The binder covered a mostly helical patch on the ribonuclease VapC from Cyanophyceae, where leucines and aromatic rings lay among negatively charged glutamates.

Target sequence: MVIDTSAIVAILFAEAERETFNQKIANATTRLISAPNLVECSLVIESRKQALGRAELELFVYEAELTVVAFDRLQADLAATAWRTYGKGRHPAGLNFGDCFAYALAKSRDEPLLFKGNDFSQTDITQA

Starting design, an 80-residue minibinder: NSDEEERELAKFMAAIFEIIAEEYNIDPEEVKEFMRKLESGNLDEAFEILEKIVKRVGDEDIERVFRRLKRLYLRYKRRQ

Modelled complex:
């Protein structure tokens, strides 16, 4: 599975989905995050929790054995296509910048995506 | 491998310790002992010192982050 920023934020901020997302991650054989989505996690989490939030994120990535996948040209093309097809202001899915990286990785690896909310549900991505 | 896991645990212990030291006064002798144990690779004693400090400080957010470290540490111990 590919893990979207929204899922990690839900876990670390103890949102309603936390237990379900922890279970799905624990049961997965592959656990991928796009490198730019890890940066997005850092920005969101550190804005609220500063250095302690950064430490918590790094511990989570290590404990859950997440594989951070480098962003490449294929993913850049897939992300741009995702925006043209599903982007905010263009489609009801309304994908934002960060969503396109998670989409691109999921499509490039033929993997389901773990996410919070409904935006990706209106795309061709398989939900984890 | 075990050596890489030990280095990562030491790194996380140091990170949490530094965050505590920014906001709280820690006994200089305790600081010296913690650093000595980390540098010598004595993770068990370093962890015990850190846990005592975390409990004494009583900061709920630090305790939450420390619980993640503790799970990693206990997992490491089971593999030994």

Two binder helices met this surface. From helix 1, Glu8, Phe12 and Ile19 lay along a stretch running from the target's Tyr62 back to Ala51. Helix 4 placed Ile62, Val65, Leu69 and Leu72 over the target's Leu52, Leu59 and Tyr62, while its arginines reached the target's Glu56 and Glu63. All structures and changes in binding described here were computed, not measured.

## Candidate 1: positions 8 and 75

The binder's glutamate 8 was mutated to aspartate, and arginine 75 to asparagine. Glu8 had rested on the target's Tyr62, and Arg75 had hydrogen-bonded to the target's backbone at Glu63. In this variant, predicted recognition of the target was far poorer than in the starting design.

Asp8 still touched Tyr62, but Asn75 had no stable partner, and helix 4 lost some packing on the target's Leu52, Leu59 and Phe60. Asparagine may have been too short for the backbone bond, though either mutation could have done the damage.

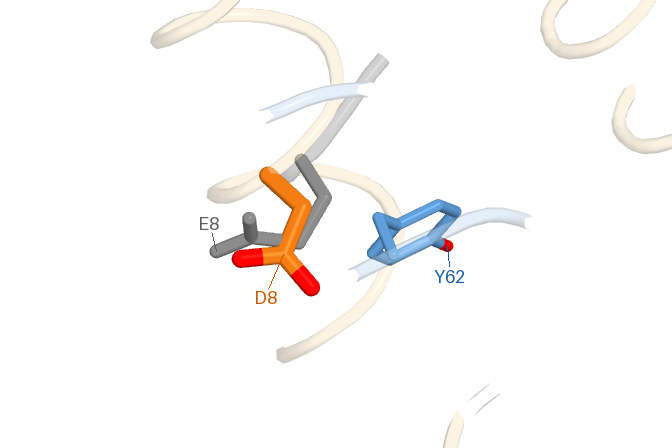
Glutamate 8 to aspartate beside the target's Tyr62, with the old side chain gray, the new one orange and target residues blue. In every panel, a dashed line is a polar contact in that particular model; some don't hold up in repeat predictions, and the text doesn't count them.

## Candidate 2: position 8

Glutamate 8, which lay against the target's Tyr62, was mutated to leucine. With this mutation, the binder was predicted to hold the target much less firmly.

Leu8 kept that contact and the binder's Lys11 gained a salt bridge to the target's Glu58, while Ile62 left the target's Leu52. These mixed changes did not readily explain so large a loss.

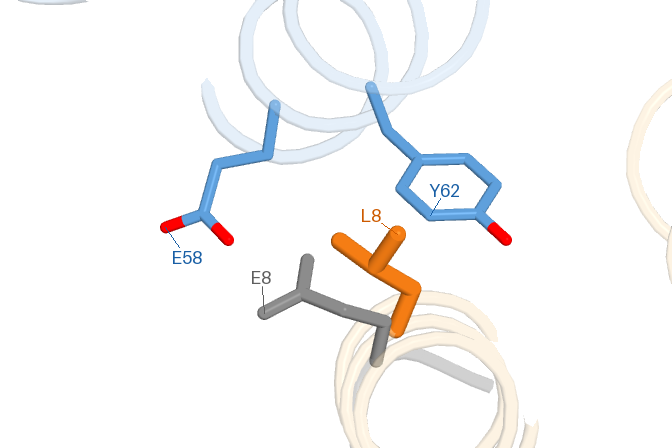
Glutamate 8 to leucine near the target's Glu58 and Tyr62, with the old binder laid onto the new pose.

## Candidate 3: position 61

Aspartate 61, which only grazed the target's Leu52, was mutated to glutamate. The variant was expected to bind far less avidly than the best design so far.

The longer side chain reached Leu52, but the binder's Ile62 and Leu69 lost their contacts with the target's Leu52 and Leu59. Exchanging hydrophobic packing for contact by a charged residue was probably a poor trade.

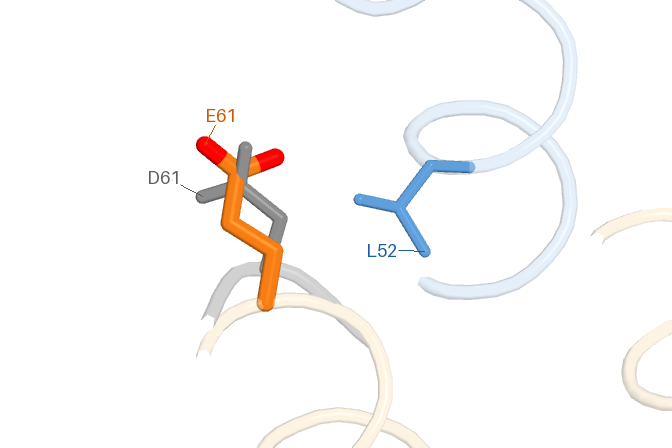
Aspartate 61 to glutamate beside the target's Leu52.

## Candidate 4: positions 64 and 68

Arginine 64 was mutated to glutamate, and arginine 68 to tyrosine. Both had formed salt bridges with the target's Glu56. Arg64 also sat near the target's positive Lys49, while Arg68 paired with its Glu63 and covered its Leu59 and Phe60. When these mutations went into the binder, predicted affinity fell.

Glu64 paired with the target's Arg18 but faced the like charge of Glu56. Tyr68 packed broadly, reaching the target's Leu12. Losing salt bridges to this acidic patch probably outweighed the gains.

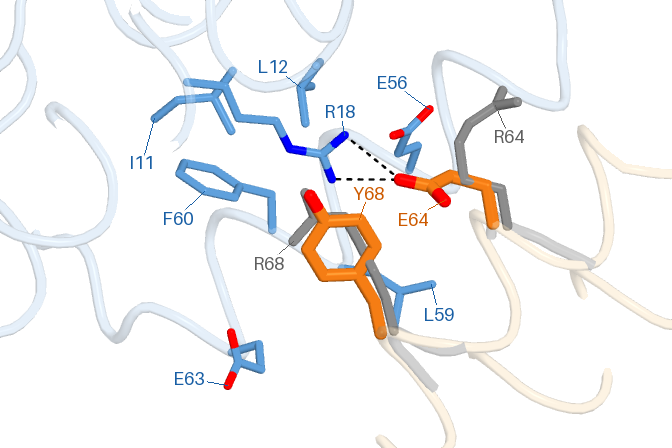
Arginine 64 to glutamate and arginine 68 to tyrosine, with target residues including Arg18, Glu56 and Glu63.

## Candidate 5: positions 7 and 12

Arginine 7 was mutated to glutamate, and phenylalanine 12 to tryptophan. Arg7 had made no lasting contact, whereas Phe12 lay on the target's Glu58, Leu59 and Tyr62. Following these mutations, the modelled complex showed improved binding, and both were carried forward.

Trp12 still covered Leu59 and Tyr62 and added a hydrogen bond to Glu58, which also paired with the binder's Lys11. Glu7 stayed off the target. Tryptophan's ring NH, a donor that phenylalanine lacks, offered a plausible explanation, but neither mutation was tested alone.

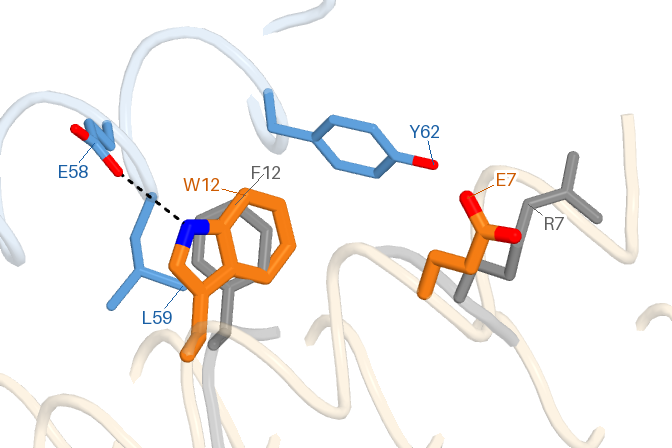
Phenylalanine 12 to tryptophan and arginine 7 to glutamate, with the target's Glu58, Leu59 and Tyr62.

## Candidate 6: positions 19 and 62

Isoleucine 19 was mutated to phenylalanine, and isoleucine 62 to tryptophan. Both had touched the target's Leu52, and Ile19 also met its Ala51. The variant was computed to bind far less strongly than the best design so far.

The binder could not be placed reliably on the target. Two larger rings may have overcrowded the space around one leucine.

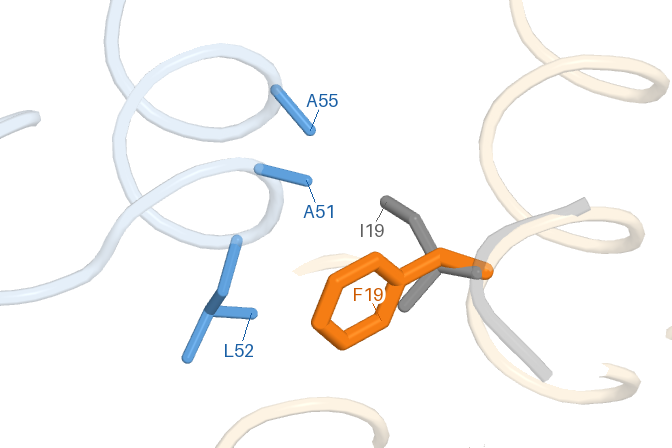
Isoleucine 19 to phenylalanine near the target's Ala51, Leu52 and Ala55.

## Candidate 7: position 65

Valine 65, seated against the target's Leu52 and Glu56, was mutated to arginine. Predicted recognition of the target was much poorer.

No dependable binding arrangement emerged. Although an acidic partner lay nearby, this central site probably had no room for a long, charged side chain.

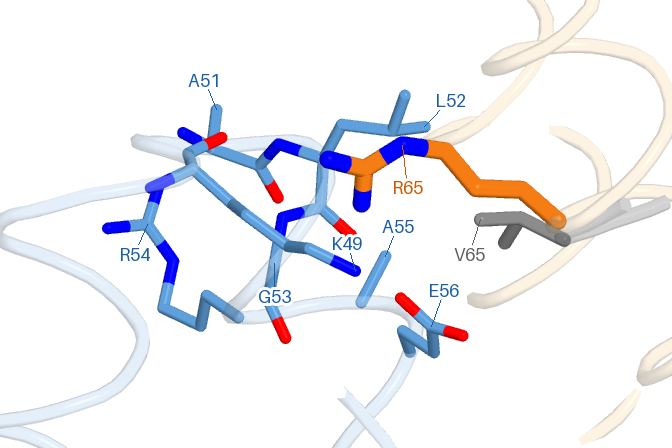
Valine 65 to arginine, laid onto the earlier design's pose, with target residues including Leu52, Ala55 and Glu56.

## Candidate 8: position 72

Leucine 72, in contact with the target's Leu59, Tyr62 and Glu63, was mutated to isoleucine. With this mutation, the binder was predicted to hold the target more firmly, and Ile72 was carried forward alongside Glu7 and Trp12.

Ile72 touched the same three residues, and the binder's Glu5 gained a hydrogen bond to Tyr62. Isoleucine matches leucine in size but branches nearer the backbone, which may have refined the fit.

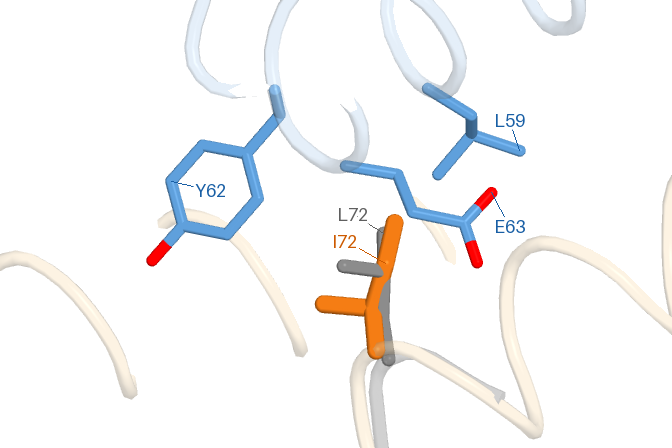
Leucine 72 to isoleucine against the target's Leu59, Tyr62 and Glu63.

## Candidate 9: position 68

Arginine 68 was mutated to tyrosine, this time alone. It had lain across the target's Leu59 and Phe60 and paired with its Glu63. The variant was expected to bind less avidly than the best design so far.

Tyr68 touched all three, plus the target's Glu56, but a neutral ring cannot form a salt bridge. Extra packing apparently did not make up for the charge.

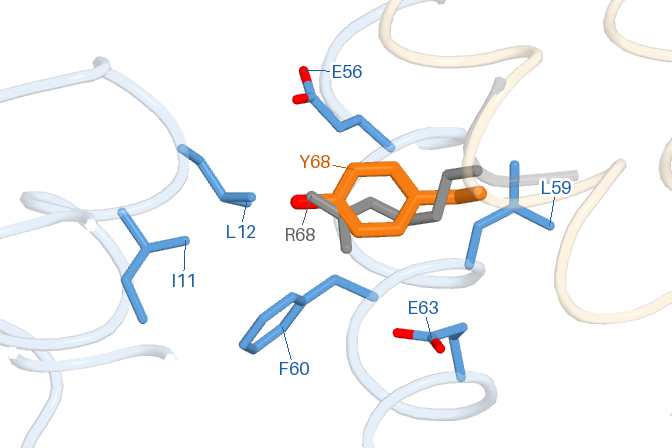
Arginine 68 to tyrosine among target residues including Glu56, Leu59, Phe60 and Glu63.

## Candidate 10: positions 12 and 68

Tryptophan 12 was mutated to tyrosine, and arginine 68 to lysine. On the target, the tryptophan had engaged Glu58, Leu59 and Tyr62, and the arginine Leu59, Phe60 and Glu63. When both mutations were introduced, predicted affinity fell sharply.

Tyr12 lacked the hydrogen bond to Glu58, and Lys68 kept the Glu63 salt bridge but lost Phe60. Each conservative swap preserved only part of the original role, and both may have contributed.

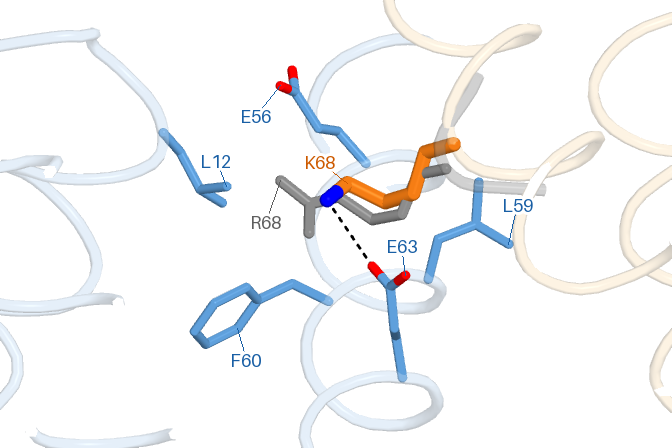
Arginine 68 to lysine among target residues including Leu59, Phe60 and Glu63.

## Candidate 11: positions 65 and 71

Valine 65 was mutated to isoleucine, and arginine 71 to leucine. Val65 had touched the target's Leu52 and Glu56, and Arg71 had formed a salt bridge with its Glu63. Following these mutations, modelled binding was severely impaired.

The pose was too uncertain to assign contacts. Crowding at 65, loss of charge at 71, or both could have been responsible.

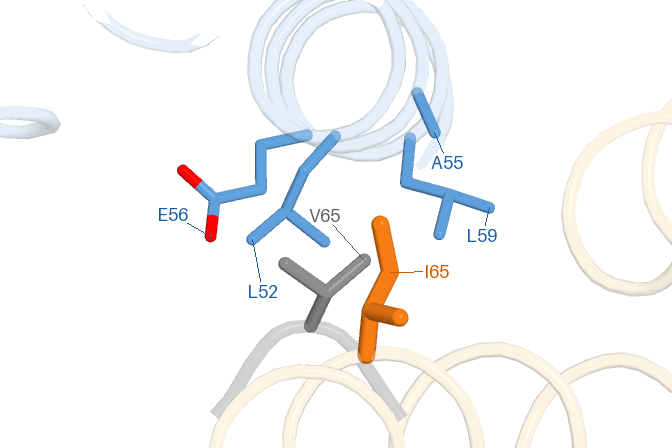
Valine 65 to isoleucine near the target's Leu52, Ala55, Glu56 and Leu59.

## Candidate 12: position 71

Arginine 71, a salt-bridge partner of the target's Glu63, was mutated to histidine. The variant was computed to bind less strongly than the best design so far.

His71 still touched Glu63 and hydrogen-bonded to it. Histidine is mostly uncharged at neutral pH, so it probably replaced only part of arginine's attraction.

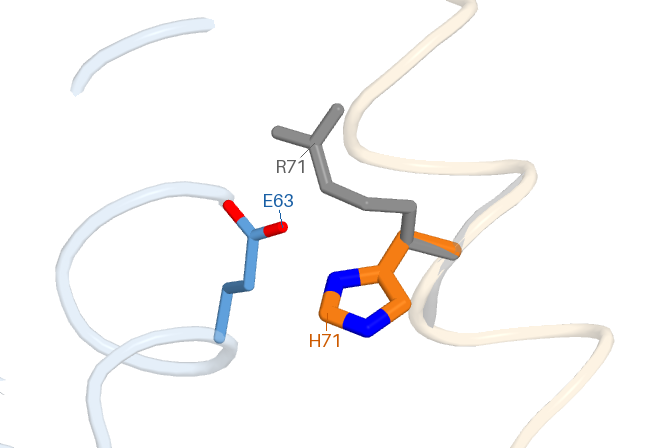
Arginine 71 to histidine beside the target's Glu63.

## Candidate 13: position 61

Aspartate 61, at the fringe of the target's Leu52, was mutated to isoleucine. In this variant, predicted recognition was far poorer.

Ile61 settled against Leu52 with no contacts lost, so the interface did not explain the result. Since glutamate had also fared badly here, aspartate may have supported the binder's own structure near the start of helix 4.

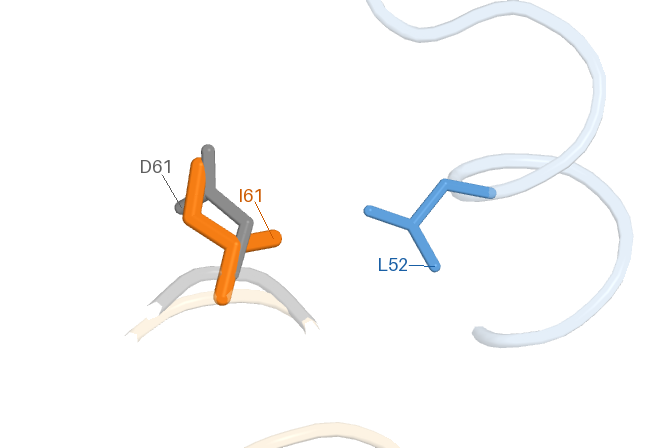
Aspartate 61 to isoleucine beside the target's Leu52.

## Candidate 14: position 71

Arginine 71, paired with the target's Glu63, was mutated to methionine. With methionine, the binder was predicted to hold the target much less firmly.

Met71 scarcely reached Glu63, although the binder's Arg68 gained a salt bridge to the target's Glu56. Together with the milder loss for histidine, this suggested that position 71 needed a polar, preferably positive, group.

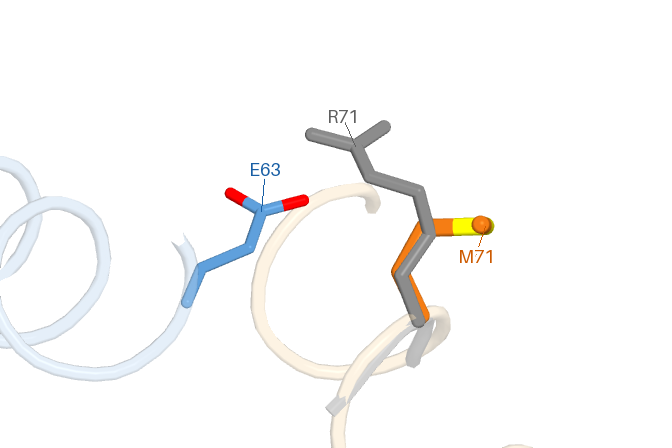
Arginine 71 to methionine beside the target's Glu63.

## Candidate 15: position 12

Tryptophan 12, which bonded to the target's Glu58 and covered its Leu59 and Tyr62, was mutated to aspartate. The variant was expected to bind less avidly than the best design so far.

Asp12 retained only Leu59. The binder's Glu8 met Tyr62 but came close to the similarly charged Glu58. The lost ring and hydrogen bond, along with repulsion, were likely causes.

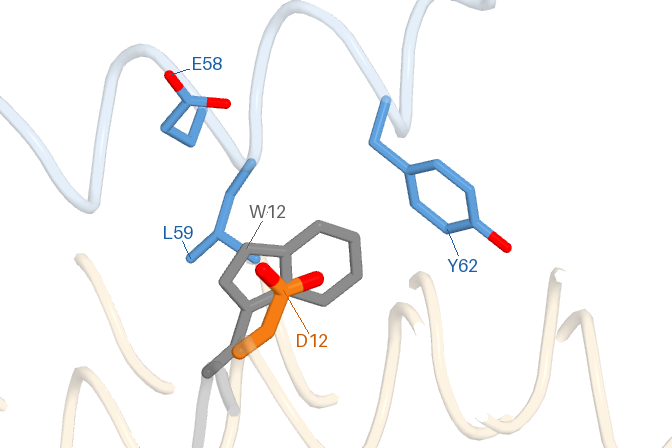
Tryptophan 12 to aspartate near the target's Glu58, Leu59 and Tyr62.

## Candidate 16: position 69

Leucine 69, which rested on the target's Leu59, was mutated to arginine. When arginine went in, predicted affinity dropped steeply.

The model gave no trustworthy placement of the binder. As at position 65, burying a charge among hydrophobic side chains was probably costly.

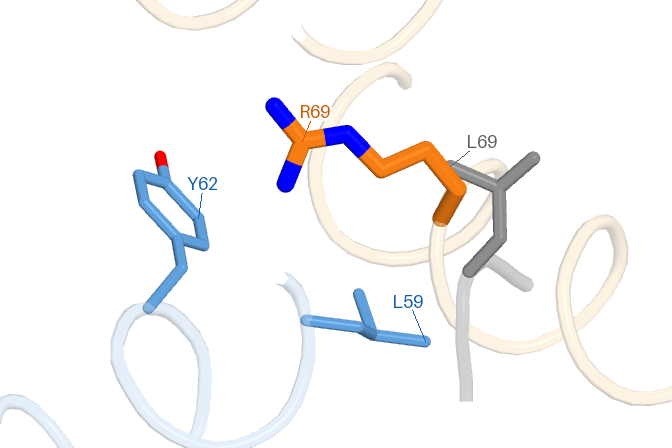
Leucine 69 to arginine near the target's Leu59 and Tyr62.

## Candidate 17: positions 11 and 12

Lysine 11 was mutated to tyrosine, and tryptophan 12 to valine. Both had made polar bonds to the target's Glu58, and Trp12 had also covered its Leu59 and Tyr62. Following these mutations, the modelled complex showed greatly impaired binding.

Both new residues touched Glu58 without bonding to it, Val12 missed Tyr62, and helix 4 lost some contacts. Leaving the glutamate without these two partners probably contributed.

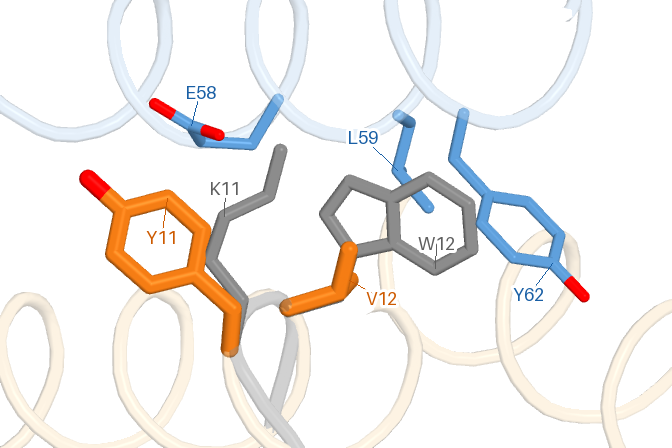
Lysine 11 to tyrosine and tryptophan 12 to valine near the target's Glu58, Leu59 and Tyr62, with the old binder laid onto the new pose.

## Candidate 18: position 19

Isoleucine 19, which covered the target's Ala51 and Leu52, was mutated to lysine. Computed binding was far weaker than for the best design so far.

Lys19 kept only Leu52, and the binder's Ile62 and Arg71 lost packing contacts. A flexible, charged side chain seemed ill suited to this nonpolar spot.

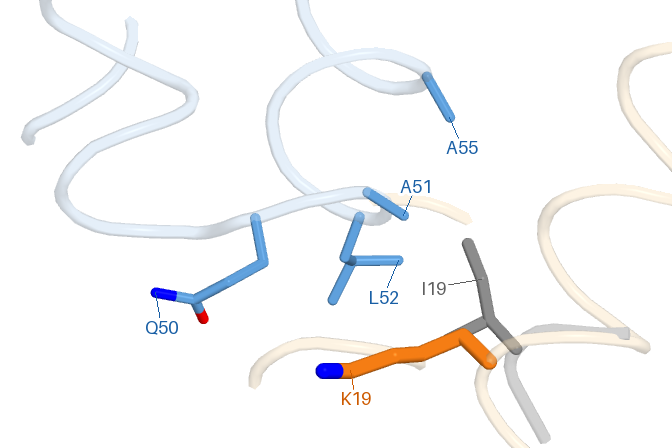
Isoleucine 19 to lysine near the target's Gln50, Ala51, Leu52 and Ala55.

## Candidate 19: positions 61 and 72

Aspartate 61 was mutated to glutamate, and isoleucine 72 to phenylalanine. The former had brushed the target's Leu52, and the latter had sat against its Leu59, Tyr62 and Glu63. Predicted recognition of the target was much poorer.

No reliable pose was found. Glu61 had already been damaging alone in candidate 3, so the effect of the larger ring at 72 remained uncertain.

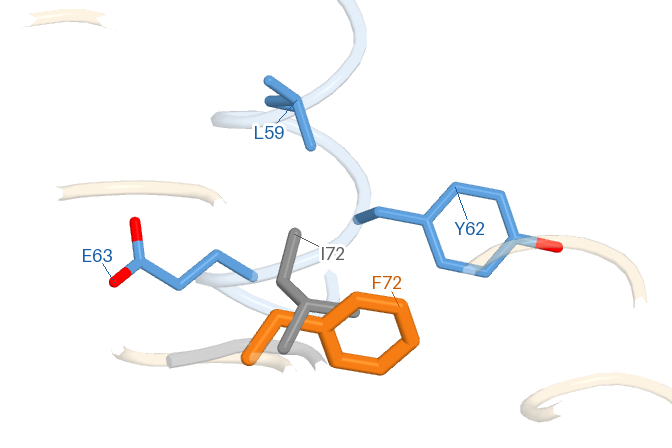
Isoleucine 72 to phenylalanine near the target's Leu59, Tyr62 and Glu63.

## The resulting design

The best design overall was candidate 8: NSDEEEEELAKWMAAIFEIIAEEYNIDPEEVKEFMRKLESGNLDEAFEILEKIVKRVGDEDIERVFRRLKRIYLRYKRRQ

It carried arginine 7 to glutamate, phenylalanine 12 to tryptophan and leucine 72 to isoleucine. Its interface was modelled with confidence, and its predicted binding was far better than that of the starting design.

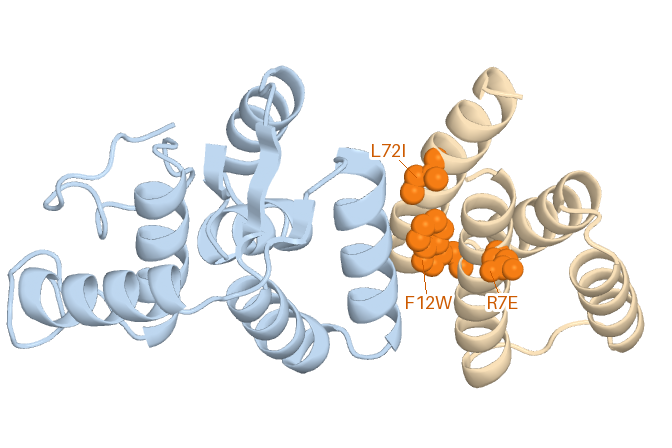
The final complex, with the target pale blue, the binder pale orange and the mutated side chains as orange spheres.

The predictions favored a closely fitted hydrophobic center over the target's Leu52, Leu59 and Tyr62, supplied by the binder's Ile19, Ile62, Val65, Leu69 and Ile72. At position 12 they favored tryptophan, which could both pack and donate a hydrogen bond. Around that center, the preferred design met the target's glutamates with positive side chains: Lys11 for Glu58, Arg64 for Glu56, Arg68 and Arg71 for Glu63, and Arg79 for Glu65, with Arg75 bonding to the backbone of Glu63.

The predictions argued against placing charges in the center, enlarging positions 19 and 62 together, removing the charge at 68 or 71, and replacing the binder's Glu8 or Asp61. An added contact was often not enough: the favored changes kept the center hydrophobic and left the surrounding glutamates with their partners.